# An antibody Fv against a bacterial cupin protein

The target, a bacterial cupin type-2 domain-containing protein: MIKHLGELRKDTIFGFRGGKGEMQMTHFLEVEKDEFNGKGRLFAKNVLKPGTSIGLHEHVGDSETYVILSGEGLVNDNGNQKLVKPGDVIITRNGEKHSIENTGTFDLEILALILFD

The starting Fv: VH: EVQLVQSGAEVKKPGSSVKVSCKASGGIFRIYDFSWVRQAPGQGLEWMGVIYLRYGTTNYAQKFQGRVTITADESTSTAYMELSSLRSEDTAVYYCARGSYDVSSEGLLAYWGQGTLVTVSS VL: NFMLTQPHSVSESPGKTVTISCTRSSGSFYGNPVQWYQQRPGSAPTTVIYDNNRRPSGVPDRFSGSIDSSSNSASLTISGLKTEDEADYYCQSYDDSLSLLVFGGGTKLTVL

The two are predicted to dock like this:
Amino acid sequence: MIKHLGELRKDTIFGFRGGKGEMQMTHFLEVEKDEFNGKGRLFAKNVLKPGTSIGLHEHVGDSETYVILSGEGLVNDNGNQKLVKPGDVIITRNGEKHSIENTGTFDLEILALILFD
Amino acid sequence: EVQLVQSGAEVKKPGSSVKVSCKASGGIFRIYDFSWVRQAPGQGLEWMGVIYLRYGTTNYAQKFQGRVTITADESTSTAYMELSSLRSEDTAVYYCARGSYDVSSEGLLAYWGQGTLVTVSS
Amino acid sequence: NFMLTQPHSVSESPGKTVTISCTRSSGSFYGNPVQWYQQRPGSAPTTVIYDNNRRPSGVPDRFSGSIDSSSNSASLTISGLKTEDEADYYCQSYDDSLSLLVFGGGTKLTVL
Repeated sequence: MIKHLGELRKDTIFGFRGGKGEMQMTHFLEVEKDEFNGKGRLFAKNVLKPGTSIGLHEHVGDSETYVILSGEGLVNDNGNQKLVKPGDVIITRNGEKHSIENTGTFDLEILALILFD
Repeated sequence: EVQLVQSGAEVKKPGSSVKVSCKASGGIFRIYDFSWVRQAPGQGLEWMGVIYLRYGTTNYAQKFQGRVTITADESTSTAYMELSSLRSEDTAVYYCARGSYDVSSEGLLAYWGQGTLVTVSS
Repeated sequence: NFMLTQPHSVSESPGKTVTISCTRSSGSFYGNPVQWYQQRPGSAPTTVIYDNNRRPSGVPDRFSGSIDSSSNSASLTISGLKTEDEADYYCQSYDDSLSLLVFGGGTKLTVL
């Protein structure tokens, strides 16, 4: 199966996880269509405009990986505040919390993957 | 398309038990959470508990601790709720509901069964 | 545990706007978002708002949701009221501990 870019599901989400502003999520796989084969629940590209954020939240029974594709951000990595840049990989495991904010002047693009434990 | 089909209405005597089934279709059964919610005649919705199939664990509302058991059978894609020591005040419609992992749906009871009326009378 | 408090009933004329409140007794809707369900007589509940303010596909944009952290409350707003909106409405929230789902007591909406 091949999905072309124009066929991908897109959501515009305000206040994701209690964060600031709007984010666009482009889904590569959809869990409700069984495209993860029971192994995960998110594989998407998130685009955050300057000053927007994904709020602090906890992972339970799963893990999330962010790959920074472009832009700059401030991550709360389980209590540790860190600046991130393109190529950086952030891994949040079961029982850990994270958030990310676009602190730069350009769009922050993140590849996000959530796998079940 | 997600569908939850529950077993038919039941009439029970006080002190007995009832076991309601909820057959799920649409999706990979073992990754989802299944909640049970009841509604007494003329009353609001009352959450009873949940089974987390990925972990094989359950959690029950304090009111039902010791009387409710939620189970599932993966081979038939069916969740079950058993309520014991029935009283007349347990007369209600019992719903199963499936969670969702879709974006921003954490905690949402996204899909509901049609409901099962359980009448407890002598 | 926490409670969600809703008015017992609200009424308004067709074409008007109503707001149904949901007040959380402890904790906050931050990280524990509100869901809103519509239930018509004899039917199972259906979702009209989730994650505080999002609409499922097929729910008209005259349904909207908001939260107010200063009063620790959520609101369901229905504009352009239609007679088919007459139903019971429930708010629901949960705790991050994954098993404490709580419903409000429900609000009967009458469209006069």

HC and LC mark the binder's heavy and light chains, each numbered sequentially rather than by an antibody scheme. The site spans strands and loops of the target, mixing nonpolar residues (I13, F16, V31, V60, F116) with charged ones (R9, D11, R17, E32, R41).

All structures and binding changes here are computed predictions, not measurements. Each variant is built on and compared with the reference, meaning the best design so far.

## CDR-H3, CDR-L2 and the target's charges

Would HC D102Y with LC L98Y be a step backward for this binder?

Prediction: Yes, binding worsens greatly, and the starting design remains the reference. HC D102 forms a salt bridge with target R9 and lies against target E32, while LC L98 has no stable contact. The variant cannot be placed reliably on the target. Losing the charge pair is a plausible cause, though the mutations are not tested separately.

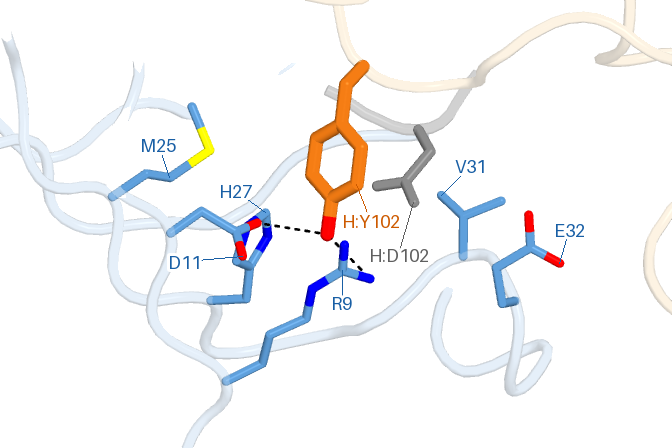
HC D102Y near target R9, D11 and E32, with the old side chain in gray, the new in orange and target residues in blue. Throughout, dashed lines are the polar contacts of just the one model drawn; the text goes by what most predictions agree on, which may be fewer bonds.

Suppose HC S100N and HC Y101D are introduced. What happens to binding?

Prediction: It probably weakens sharply, so neither is kept. HC S100 hydrogen-bonds to target E32, and HC Y101 rests on target V31, R41 and F116. The new contacts are uncertain, but a carboxylate would pay to shed its water on this largely nonpolar patch.

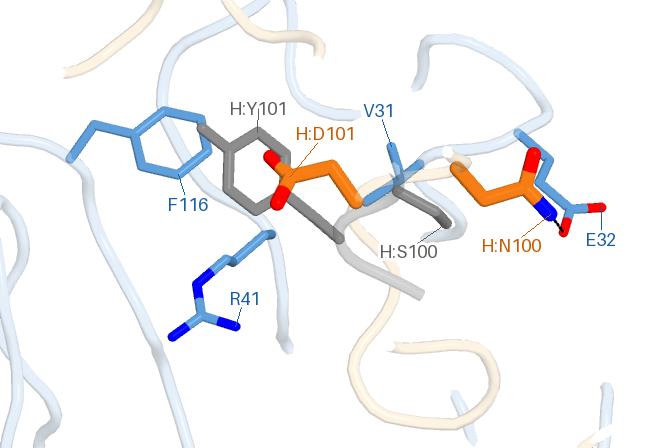
HC Y101D and HC S100N beside target V31, E32, R41 and F116.

Would you expect HC R98T with LC R54Y to destabilise the complex?

Prediction: Yes, it is likely much less stable, and the reference stands. HC R98 pairs with target E32, while LC R54 pairs with target D11 and touches target I13. No dependable binding mode emerges. Neither neutral replacement can form a salt bridge, so either loss could be responsible.

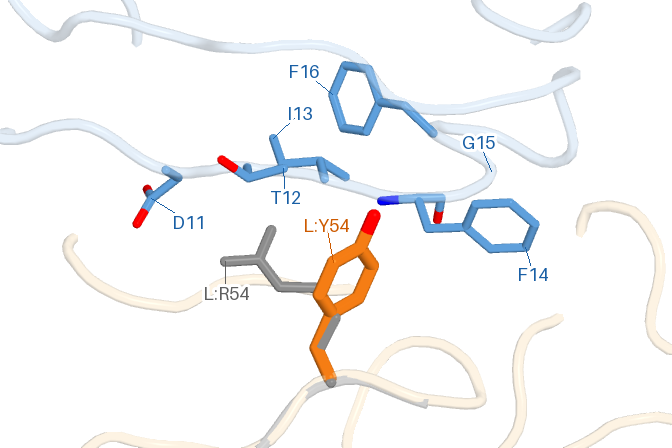
LC R54Y, overlaid on the reference pose, near target D11, T12 and I13.

## CDR-H1, CDR-H2 and the surface around target F116

Does HC I31F leave binding better or worse than the reference?

Prediction: Worse, so isoleucine stays. HC I31 fits against target G38 and F116. Where the phenylalanine settles is unclear, but its rigid ring may be too large for that space.

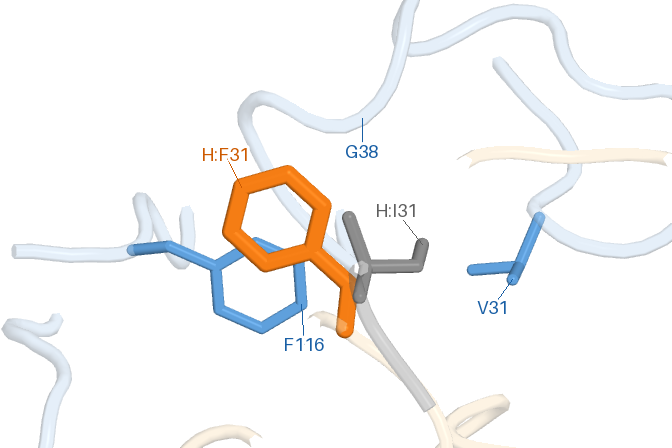
HC I31F beside target V31, G38 and F116.

Would HC R30L set this binder back?

Prediction: Yes, binding worsens, and the mutation is dropped. HC R30 sits near the like charge of target K39, so removing its charge might seem helpful. Yet the variant has no reliable placement, and the contacts do not explain the result.

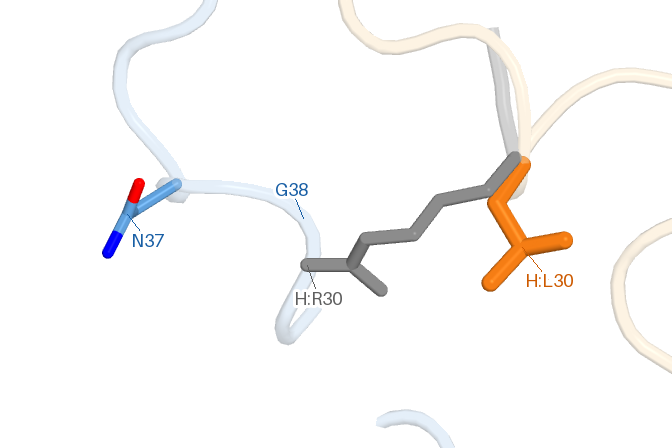
HC R30L near target N37 and G38.

Suppose the binder carries HC Y55G and HC S100Y. How does binding respond?

Prediction: It probably becomes far weaker, and the reference is unchanged. HC Y55 covers target V60 and G61 and hydrogen-bonds to the V60 backbone, while HC S100 bonds to target E32. The variant's contacts are unresolved. Glycine removes the ring and may loosen CDR-H2, and tyrosine may crowd the serine's place in CDR-H3.

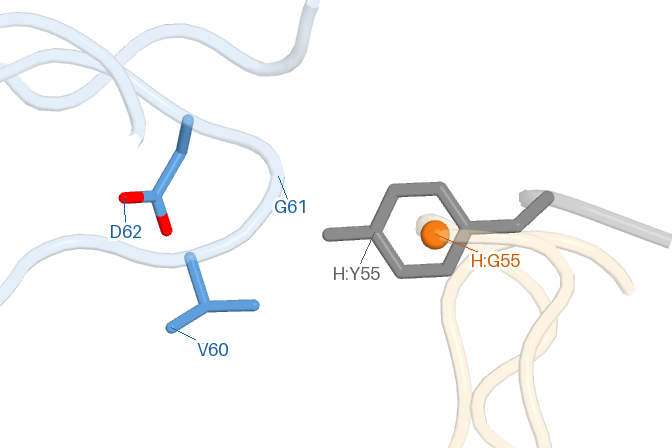
HC Y55G beside target V60, G61 and D62.

Should HC R54W be expected to destabilise the complex?

Prediction: Yes, probably severely, so arginine is retained. HC R54 lies against target F116, whereas the tryptophan variant finds no convincing fit. A broad indole may be unable to follow a flexible, charged side chain, even next to an aromatic partner.

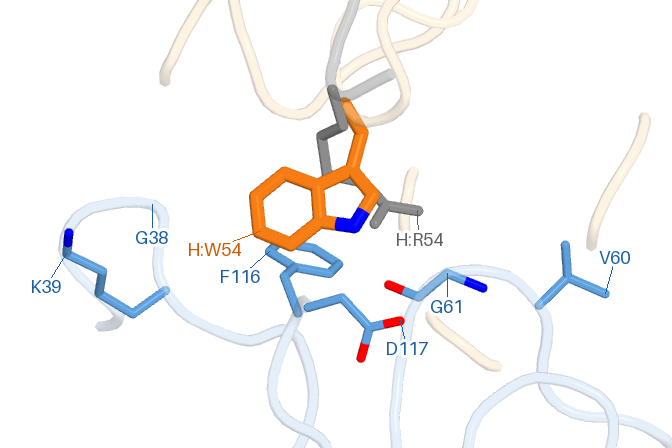
HC R54W, overlaid on the reference pose, near target V60, G61 and F116.

## The light-chain loops and the middle of CDR-H3

With LC N53Y and LC S99R, does the Fv hold the target better or worse than the reference does?

Prediction: Far better, and this variant becomes the reference. LC N53, in CDR-L2, has no lasting contact, but tyrosine reaches target F14, where aromatic rings can bury surface against each other. LC position 99 has no stable contact before or after. Elsewhere, HC R54 gains a hydrogen bond to the target V60 backbone, and HC D102 nears the like charge of target D11. The ring contact may contribute, but the gain belongs to the pair.

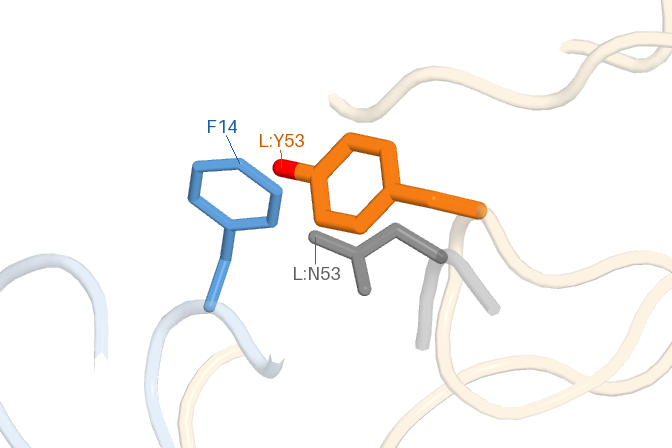
LC N53Y beside target F14.

Would HC Y101F with HC Y111F be a step backward?

Prediction: Yes, binding worsens, and both are discarded. HC F101 still meets target V31, R41 and F116 but loses a backbone hydrogen bond to target E32. HC position 111 only grazes target E32 either way.

HC R54 loses its bond to target V60 and a salt bridge with target D62. HC V103 shifts from target I13 to F16 and L42, and HC S104 gains a hydrogen bond to target R9. These mixed changes do not show which missing hydroxyl matters.

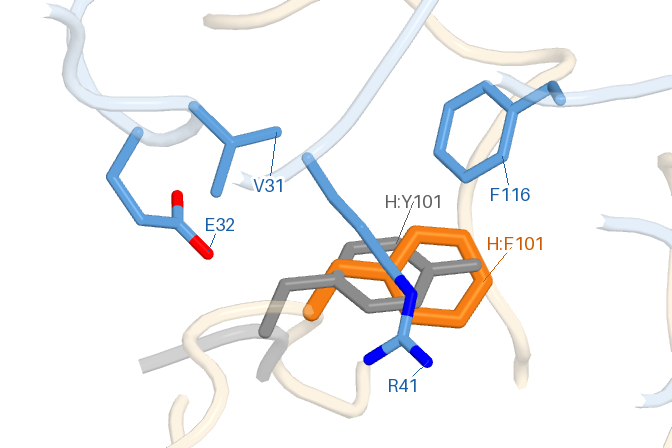
HC Y101F among target V31, E32, R41 and F116.

Suppose HC Y101L is introduced alone. What happens to binding?

Prediction: It likely improves, giving a new reference. Leucine keeps the contacts with target V31, R41 and F116, without the backbone bond to target E32. HC V103 and S104 gain the same contacts as in the phenylalanine variant, and HC R54 loses the same ones, so those shifts alone cannot explain the benefit. A smaller aliphatic side chain may fit better. HC D102 also ceases to crowd target D11, which could ease repulsion.

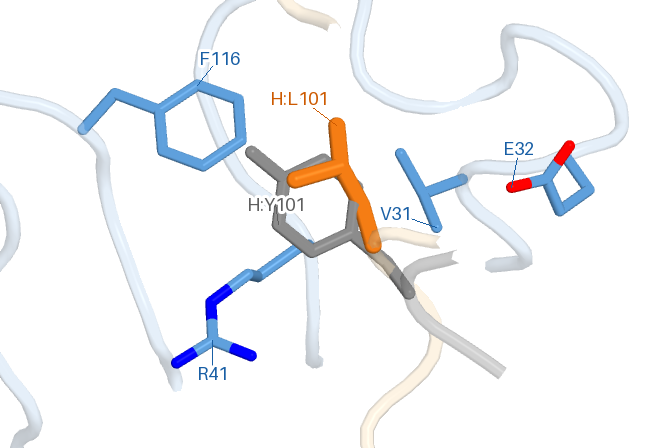
HC Y101L among target V31, E32, R41 and F116.

Would you expect HC S104T with LC L101Y to destabilise the complex?

Prediction: No, it is likely stabilised, and both join the reference. Threonine preserves the hydrogen bond to target R9 and adds contact with target I13, plausibly through its extra methyl. Neither residue at LC position 101 engages the target consistently.

Meanwhile, LC Y30 trades its contacts with target G19 for a backbone-to-backbone hydrogen bond with target G18, and LC Y53 loses a bond to the target F14 backbone. An indirect contribution from LC L101Y remains possible.

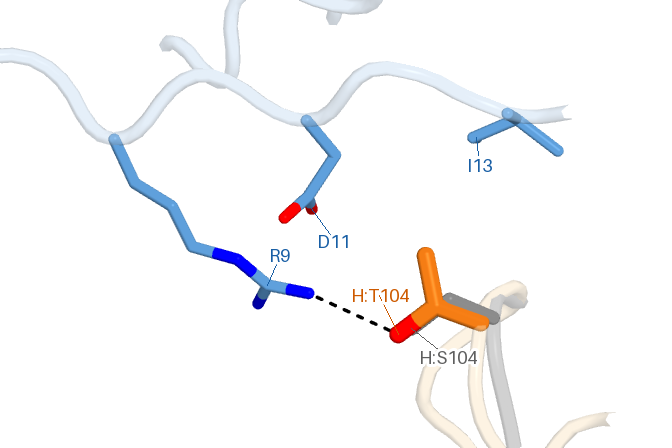
HC S104T beside target R9, D11 and I13.

## CDR-L1 and the heavy-chain contacts

Do HC I28L and LC Y30L leave binding better or worse than the reference?

Prediction: Neither; it looks about equal, and the reference stays. HC I28 rests on target N37, whereas leucine only brushes target D34 and G38. LC L30 keeps the bond to target G18, which uses backbone atoms and needs no ring. LC Y53 regains its bond to target F14.

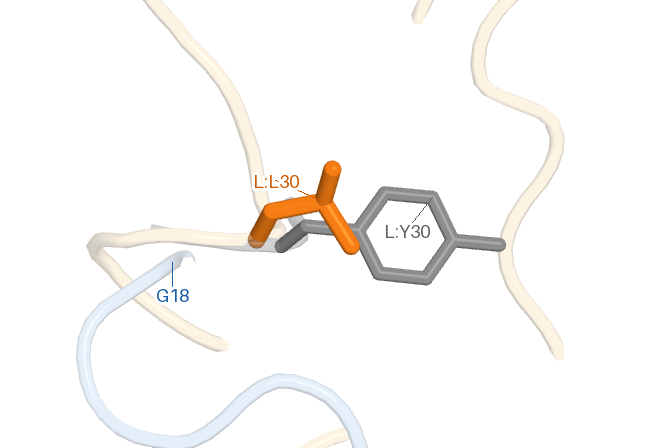
LC Y30L beside target G18.

Would the reversions HC L101Y and LC Y101L be a step backward?

Prediction: Yes, binding worsens, so neither is adopted. HC Y101 touches target R41 and F116 but misses V31, and LC position 101 remains disengaged. A hydrogen bond to target E32 passes from HC Y32 to HC S100. This fits a preference for leucine at HC position 101, although the light-chain mutation may also count.

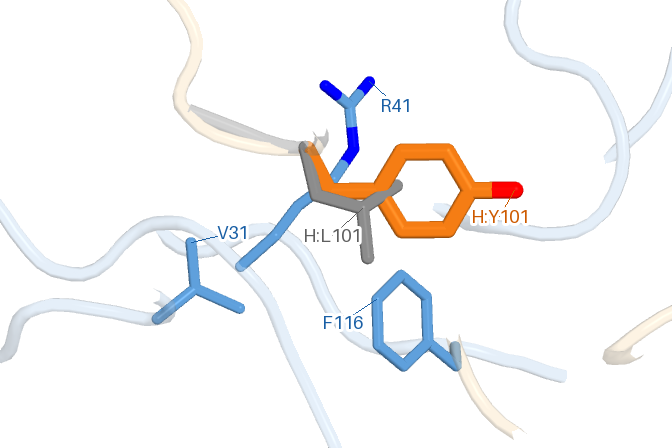
HC L101Y among target V31, R41 and F116.

Suppose HC L101I and LC Y30S are made together. What becomes of binding?

Prediction: Probably little changes, and the reference holds. Isoleucine keeps target V31 but exchanges packing against target R41 and F116 for a backbone hydrogen bond to R41. LC S30 still bonds to the target G18 backbone, while HC Y32 loses hold of target E32. Another branched aliphatic residue seems acceptable at HC position 101, at least in this pairing.

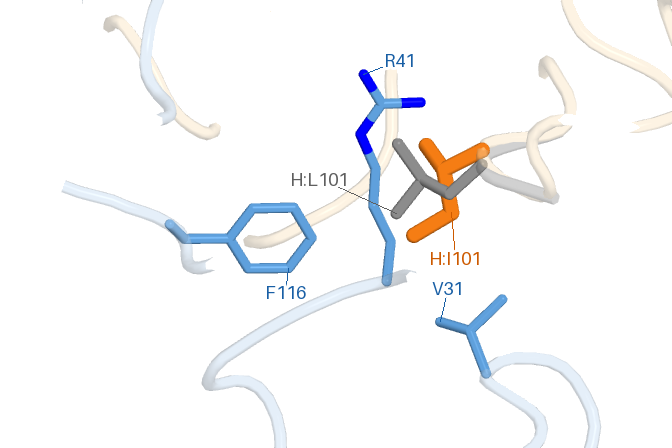
HC L101I among target V31, R41 and F116.

Would you expect HC R30H with HC R98D to destabilise the complex?

Prediction: Yes, it is likely destabilised, and both are left out. HC position 30 only skims the target with either residue. HC D98 loses the salt bridge to target E32, HC Y32 also disengages from E32, and HC R54 loses a bond to the target G61 backbone. Charge reversal is the likelier cause, though it is not isolated and the earlier HC R30L is also unfavourable.

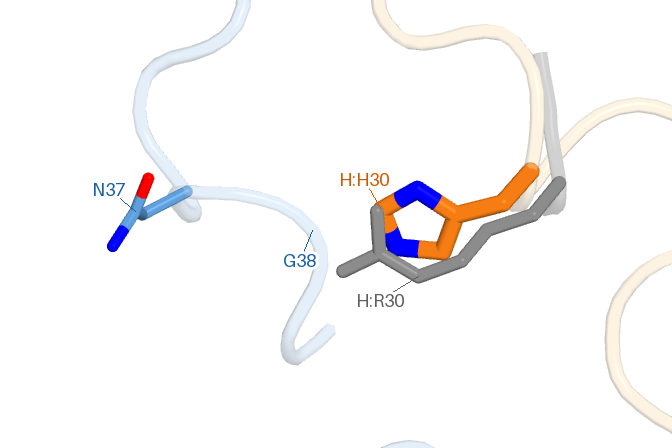
HC R30H near target N37 and G38.

Is binding better or worse with LC Y30R and LC R99M?

Prediction: Neither; it looks much the same, so the reference is retained. LC R30 keeps the backbone pairing with target G18 and adds hydrogen bonds to the target G18 and G19 backbones. LC R99 lies against target V60 in this reference, and methionine does likewise. LC Y53 regains its bond to target F14. The added bonds may merely replace bonds to water.

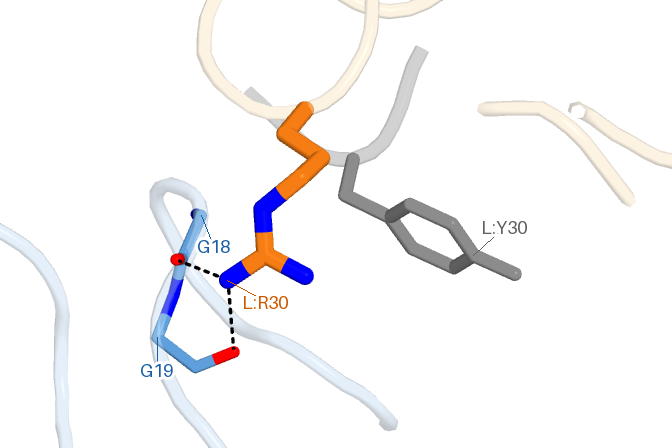
LC Y30R beside target G18 and G19.

## The whole interface

The best design of the series carries HC Y101L and S104T with LC N53Y, S99R and L101Y. Its interface is modelled confidently, and its predicted binding is far better than the start's.

Its sequence: VH: EVQLVQSGAEVKKPGSSVKVSCKASGGIFRIYDFSWVRQAPGQGLEWMGVIYLRYGTTNYAQKFQGRVTITADESTSTAYMELSSLRSEDTAVYYCARGSLDVTSEGLLAYWGQGTLVTVSS VL: NFMLTQPHSVSESPGKTVTISCTRSSGSFYGNPVQWYQQRPGSAPTTVIYDNYRRPSGVPDRFSGSIDSSSNSASLTISGLKTEDEADYYCQSYDDSLRLYVFGGGTKLTVL

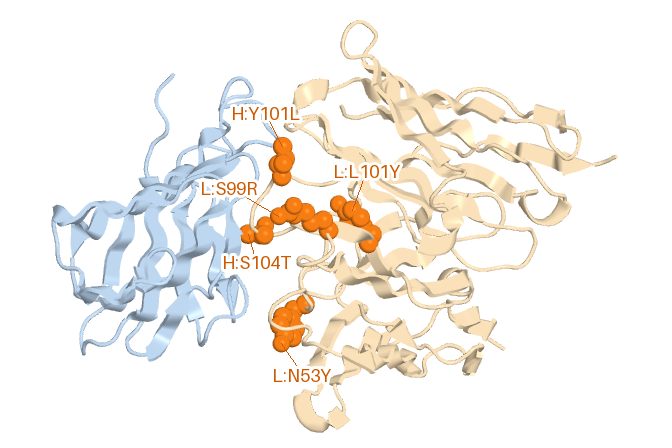
The final complex, with the target pale blue, the binder pale orange and side chains that differ from the start as orange spheres.

What does this target want from a binder?

The predictions favour compact nonpolar side chains amid complementary charges. In CDR-H3, that means leucine at HC 101 against target V31, R41 and F116, and valine at HC 103 against target F16, M25 and L42. Around them, HC R98 pairs with target E32, HC D102 with target R9, HC E106 with target R17 and R41, and LC R54 with target D11.

They also favour keeping HC R30, I31, R54 and Y55, and adding two pairs of mutations: LC N53Y with LC S99R, and HC S104T with LC L101Y. LC position 30, which meets the target's backbone, appears to accept varied side chains.

The predictions argue against large aromatics at HC 31 and 54. On the less direct evidence of paired mutations, they also discourage an acid at HC 101 and removal of the charges at HC 98, HC 102 or LC 54.